The target was the organic solvent tolerance-like N-terminal domain-containing protein from Robiginitomaculaceae, and the binder was a 65-residue miniprotein. The site was an exposed strand edge and the largely hydrophobic surface beside it. All structures and binding outcomes here were computed, and none was measured.

Target: MRTVLRLIAGTCAALAFAGSAHAQFAGAAGGNIELYADDAVSSKGVTTLTGQVDARQDDVRILADKMVIYSKPSSTGGTPSVGTAAGDIERIVATGNFFYITPTQEVRGDKGVYMAVEDTFEVTGNVILTQEDSVVRGTRLIYELGSQKARVISECKGRQCGRQSRVAILIKNTPQAAATSS

Starting binder: QRIYIYIYLRNFKGFNEERARRRFGPNVEVESERDPDGRPRYAFRIEAPRSSGLLALFLALLAAQ

Predicted structure:
Amino acid sequence: MRTVLRLIAGTCAALAFAGSAHAQFAGAAGGNIELYADDAVSSKGVTTLTGQVDARQDDVRILADKMVIYSKPSSTGGTPSVGTAAGDIERIVATGNFFYITPTQEVRGDKGVYMAVEDTFEVTGNVILTQEDSVVRGTRLIYELGSQKARVISECKGRQCGRQSRVAILIKNTPQAAATSS
Amino acid sequence: QRIYIYIYLRNFKGFNEERARRRFGPNVEVESERDPDGRPRYAFRIEAPRSSGLLALFLALLAAQ
Repeated sequence: MRTVLRLIAGTCAALAFAGSAHAQFAGAAGGNIELYADDAVSSKGVTTLTGQVDARQDDVRILADKMVIYSKPSSTGGTPSVGTAAGDIERIVATGNFFYITPTQEVRGDKGVYMAVEDTFEVTGNVILTQEDSVVRGTRLIYELGSQKARVISECKGRQCGRQSRVAILIKNTPQAAATSS
Repeated sequence: QRIYIYIYLRNFKGFNEERARRRFGPNVEVESERDPDGRPRYAFRIEAPRSSGLLALFLALLAAQ
């Protein structure tokens, strides 16, 4: 008695529901990291970077005049080491000429704050969000990294706000020609 | 899988290379050079396991304390 073998078991459910987000502040799969700054000072769980701070990973770039990294003051680890759990970072504050640049978006403002618990960053002061087809202006932008959604808001209601306190939206229809460097 | 973290400082007053190697351990290379405009430039290269993107950078900076 011979049993017919059916070897059709290649049911590859290639349903990768794990959304691999592009590299951002919390980029998990990014390549090498480059940081430029004039000065760095670390003390008691606070690191201050000053002078043309420029951080890059893959296609993401962050610029500011100053950046302050706050970590938990807990002595959980005691001895710092490279590669130890990054969950000790609580907040990152970037001030002065803030830029967050990706292939699809550019956010600029006076100040940017990353809040690790909420996994959000907030840009305030003369905010401009540039996307493929639009330019949005406001006083505050909240970017949720998990959902990859940005909200541009005004802290002031109605027409009594100053000209730069209101949300303004410009839809771009014509791509600008790239400037040729000399 | 491992990544490199490159940190470039133009002005690092009081930088001590021997202390930096003691604090960062064997996975740190420290190099100094001058920019074309003559300003001091210090470069750090830290080899680290890939745990998180920019957060690994901040862990390296905290380790410099």

At the start, the binder's first strand paired with the target's backbone along I33, L35 and A37, while its second helix covered target L49, I62, M67, I69, I89 and I92. Each design was compared with the parent sequence, meaning the best so far. Mutations always refer to the binder.

Following L9W/S52T, the complex was predicted to be less stable. L9 had rested against target A37 and A40, while loop residue S52 only grazed G27. The variant could not be placed reliably. Tryptophan may have been too bulky beside the paired strands, but neither mutation was tested alone.

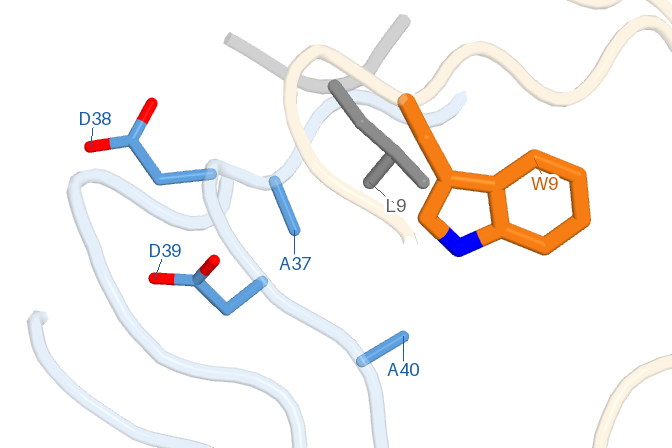
L9W near target A37, D38, D39 and A40, with the old side chain gray, the new one orange and the target's residues blue. Each close-up shows one of several predicted models, with close polar atoms joined by dashes; the text counts only contacts that most of the models share.

The computed verdict on Y4H/I5L/L9A was detrimental. All three sat in the pairing strand: Y4 hydrogen-bonded to target N32 and I33, I5 touched I33, and L9 met A37 and A40. No dependable binding mode emerged, possibly because the strand lost hydrophobic surface and β-strand propensity.

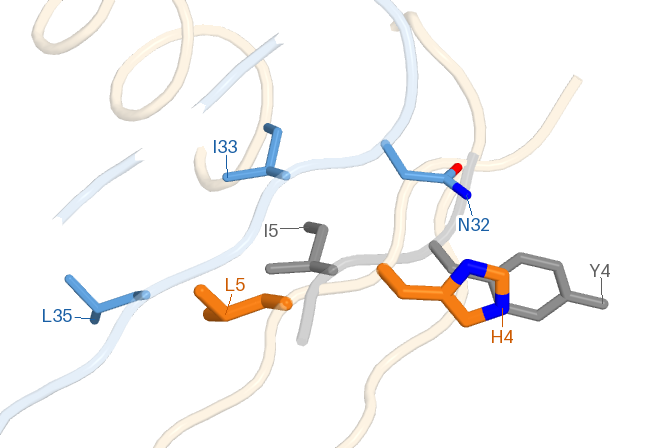
Y4H and I5L laid onto the earlier pose, near target N32, I33 and L35.

I5L/L55G brought no predicted gain or loss. L5 kept target I33 and added L35, whereas glycine gave up the helix's contact from position 55 to I89 and only brushed I33 and Q57. The binder adopted a different pose, so this said little about tolerance in the original one.

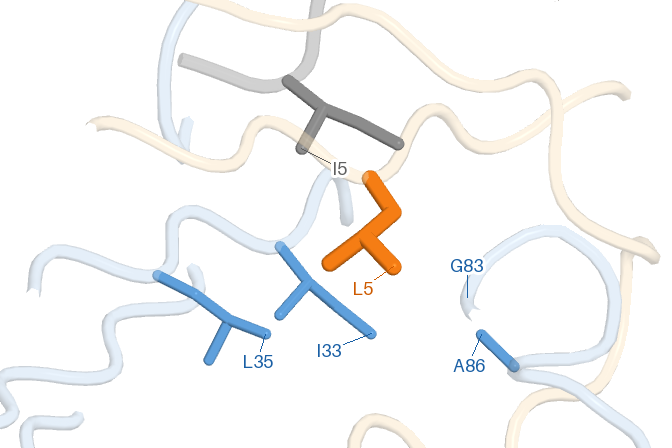
I5L with target I33, L35, G83 and A86.

I3E/L57M/L59M was modelled as equivalent to the parent sequence. Glutamate at strand position 3 skimmed target G31 and N32, where isoleucine had leaned on G31 and I33. In the helix, M57 kept I33 but lost L35, and M59 moved from A85 and A86 to I89. The pose shifted and binder L54 reached target R56 and Q57, perhaps offsetting the losses.

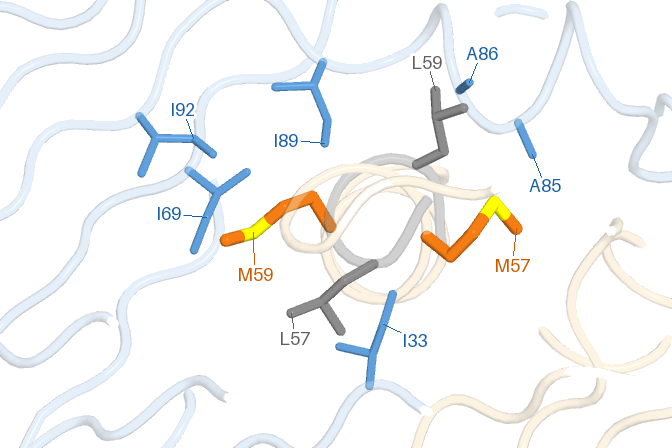
L59M and L57M, with the old binder laid onto the new pose, near target I33, I69, A85, A86, I89 and I92.

After Y4W/I7R/L54Y, predicted stability fell, and the binder's position became uncertain. Y4 had lain against target N32, I7 against L35, and helix residue L54 against I62. A charged arginine on hydrophobic L35 was a plausible problem, though either larger ring could also have interfered.

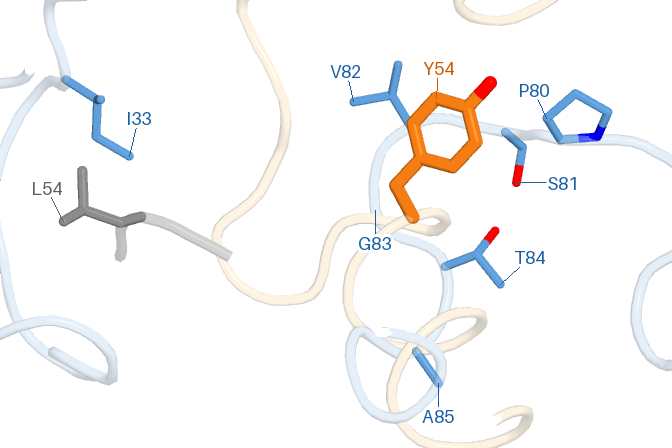
L54Y laid onto the earlier pose, near target I33 and P80 through A85.

R10L was inconsequential in the prediction. Both side chains at this loop position touched target D38. The variant added backbone hydrogen bonds, from L10 to D38 and from binder R50 to target A28, without a net benefit. The positive charge seemed dispensable in this background, but the parent sequence kept it.

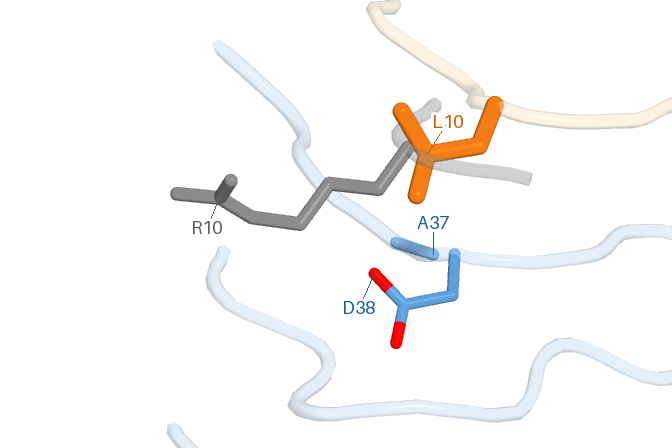
R10L beside target A37 and D38.

I7N/L9F was expected to bind worse and was dropped. The original strand residues had covered target L35, A37 and A40, and the variant had no trustworthy pose. Asparagine would cover a leucine poorly, and phenylalanine may have crowded the alanines.

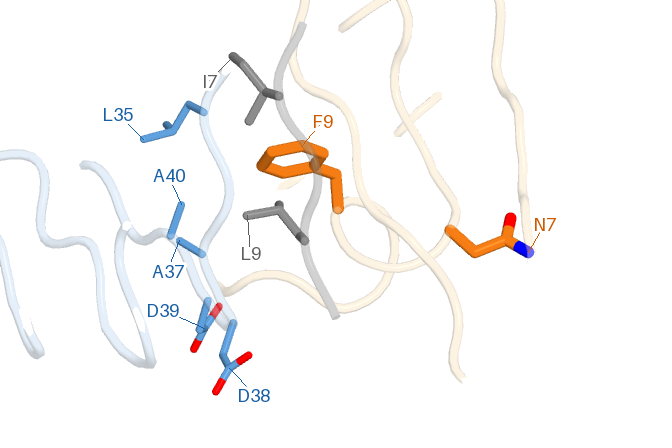
L9F and I7N laid onto the earlier pose, near target L35 and A37 through A40.

Against the parent sequence, I5K/L55F/L61I also came out worse in the model, with no reliable placement. I5 had contacted target I33, L55 had contacted I89, and L61 had met L35 and L49. Lysine brought charge to this greasy surface, while the helix gained a ring and a β-branched residue. Any of these could have hurt.

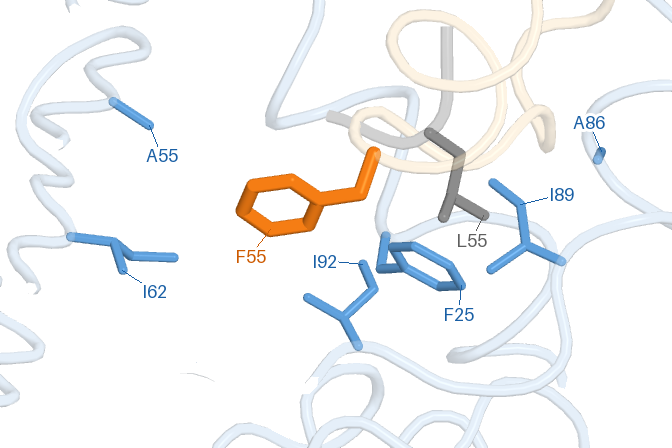
L55F among target F25, A55, I62, A86, I89 and I92.

With Y6N/L9I/L54I, the modelled complex was more stable, and this became the parent sequence. N6 lost tyrosine's contacts with target N32 and E34 but kept the backbone pairing with I33 and L35. Position 9 moved from A37 and A40 to D39 and A40. I54 retained I62, spread onto A55, R56 and Q57, and hydrogen-bonded to Q57 through its backbone. Binder S52 also bonded to Q57, while L55 reached target F25 and L59 reached D88. Better seating of the helix was a plausible explanation, although no single mutation could be credited.

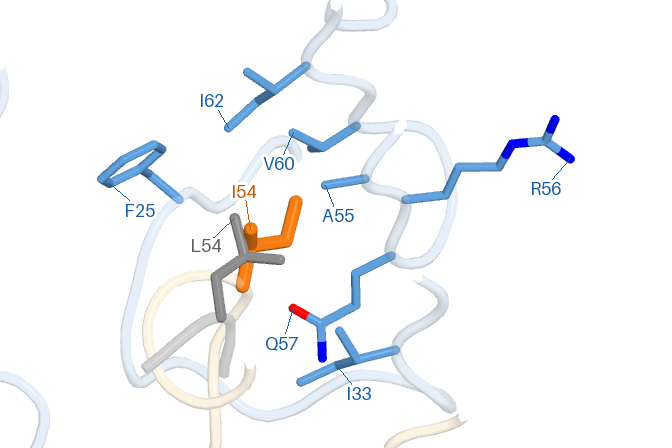
L54I among target F25, I33, A55, R56, Q57, V60 and I62.

S51W was judged detrimental to predicted binding. This loop serine had made a backbone hydrogen bond with target A28, whereas tryptophan found no lasting contact. The pose shifted, and although I9 gained target A37, S52 lost its bond to Q57 and L55 lost F25 and Y114. The large ring apparently unsettled the start of the helix.

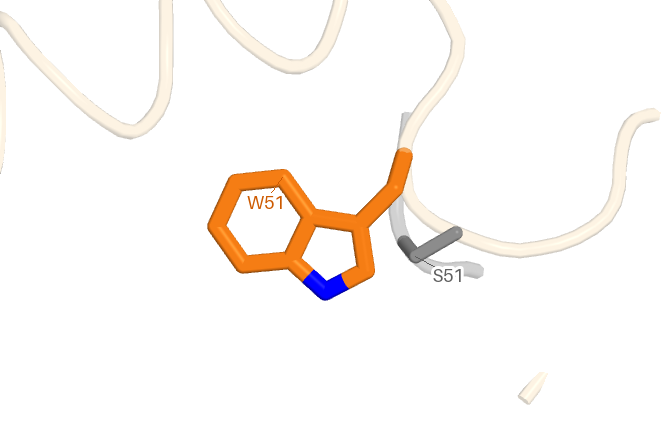
S51W with the old binder laid onto the new pose, and no target residue close enough to be drawn.

Y8M/L57A was a keeper, predicted to bind better, and became the parent sequence. Like tyrosine, M8 touched target Y36 and paired through its backbone with L35 and A37. A57 released I33 but kept L35, and binder L61 gained target T47. The smaller side chain may have let the helix settle closer.

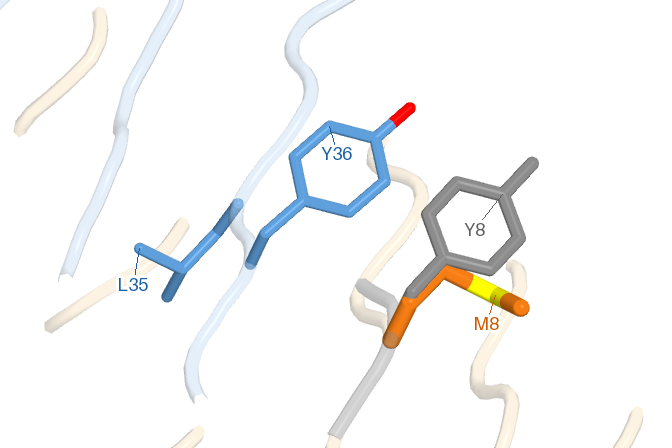
Y8M beside target L35 and Y36.

I9N/L55Y was computed to be far worse than the parent sequence and gave no credible pose. I9 had lain against target D39 and A40, and L55 among F25, A85, I89 and Y114. Asparagine is a poor strand former, and tyrosine may have overfilled the space around position 55. The earlier variant with an aromatic there had also lost, likewise alongside other mutations.

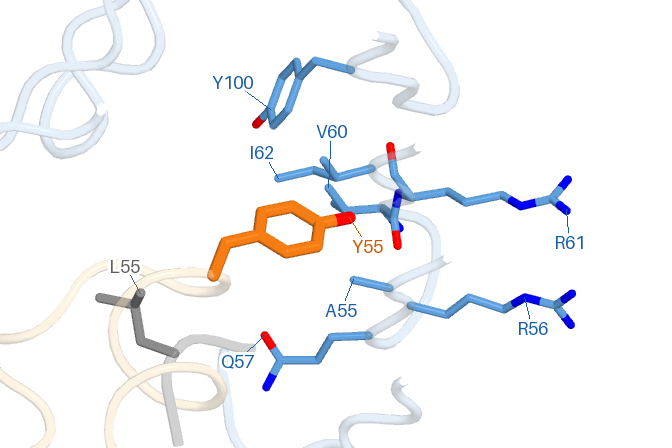
L55Y near target A55, R56, Q57, V60, R61, I62 and Y100.

Following L59E, predicted stability rose, making this the parent sequence. Leucine had touched target V82, D88 and I89. Glutamate kept I89, contacted A86 and G87, and hydrogen-bonded to the backbone of G87 and D88. A carboxylate can accept bonds from a loop's exposed amides, which probably helped here. Binder F58 also gained target A55, while L55 lost A85.

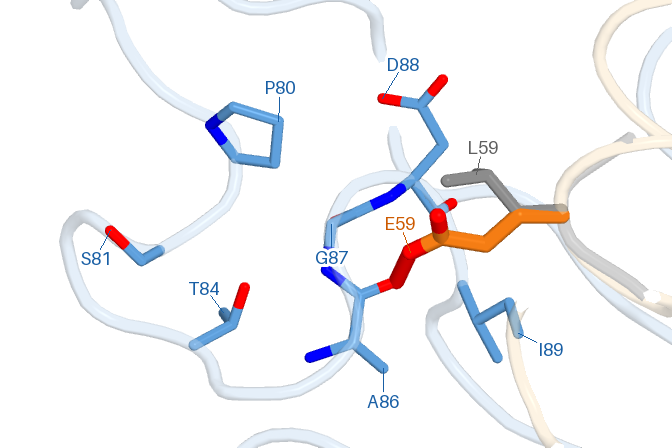
L59E near target P80, S81, T84, A86, G87, D88 and I89.

The model's verdict on L62M was detrimental. This helix leucine had fitted among target V46, I69, S71 and I89. Methionine traded V46 for D88, and the binder's terminal Q65 lost side-chain contact with target S43 and G45. The longer, more flexible residue seemed to hold the helix end less well.

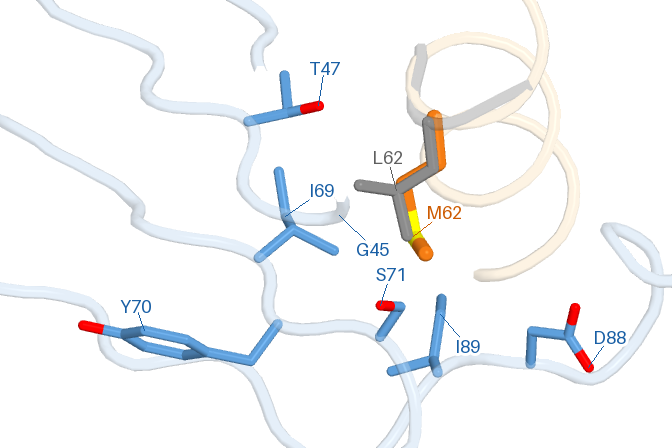
L62M among target G45, T47, I69, Y70, S71, D88 and I89.

E59Q/L61F/Q65A was dropped, with weaker predicted binding. Q59 kept target I89 but exchanged the bonds to G87 and D88 for one to A85. F61 retained L35, T47 and L49 and added A40. A65 hardly reached G45, whereas glutamine had hydrogen-bonded to T47 and the backbone of S43, K44 and G45. Those polar losses probably outweighed the added hydrophobic contacts.

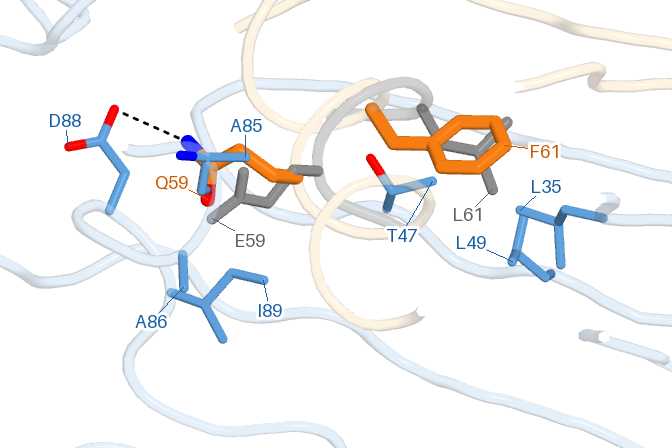
E59Q and L61F near target L35, T47, L49, A85, A86, D88 and I89.

M8Y/A48Q came out better than the parent sequence in the prediction and was kept. Restored Y8 made the same contacts as methionine, with target L35, Y36 and A37. Position 48, in the fourth strand, had no persistent target contact before or after. Binder L62 gained target G87, but the contacts did not really explain the improvement.

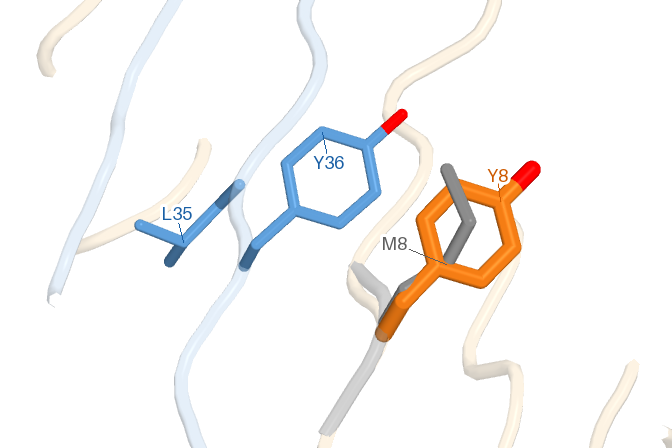
M8Y beside target L35 and Y36.

That design, carrying Y6N/L9I/A48Q/L54I/L57A/L59E relative to the start, was the best overall. It had a confidently modelled interface and far better predicted binding than the starting binder.

Final binder: QRIYINIYIRNFKGFNEERARRRFGPNVEVESERDPDGRPRYAFRIEQPRSSGILAAFEALLAAQ

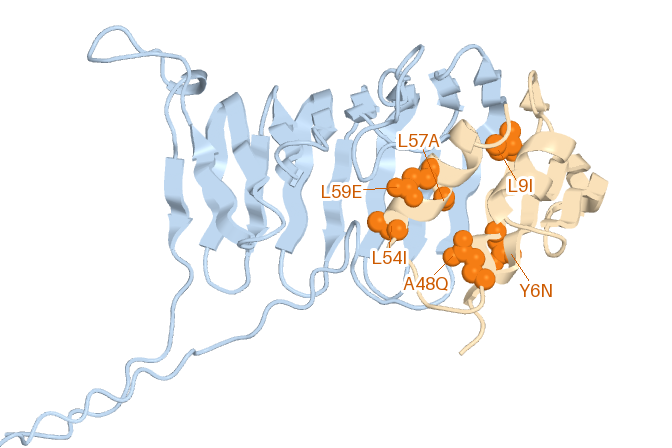
The final complex, with the target pale blue, the binder pale orange and side chains that differ from the start as orange spheres.

For this target, the predictions favored backbone pairing along the exposed edge, which in the final model ran from binder Y4 to K13 and from target N32 to S42. Aliphatic residues suited binder positions 5, 7 and 9, while 6 accepted asparagine and 8 took tyrosine or methionine. On the helix, the favored set was I54 against target A55 to Q57 and I62, L55 against F25 and Y114, a small residue at 57, and F58, L61 and L62 over the hydrophobic face.

Polar side chains were favored at the rim, with Q65 bonding to the target's S43 to T47 segment and glutamate at 59. The latter's loop hydrogen bonds were absent from the final model, where it touched I89 and sat near the like-charged D88, so the reason for its benefit remained uncertain.

The clearest mutations to avoid were tryptophan at 51 and methionine at 62, each predicted to be worse on its own. Charged or polar residues at 5, 7 and 9, and aromatics at 9, 54 and 55, also appeared only in losing designs, though always together with other mutations.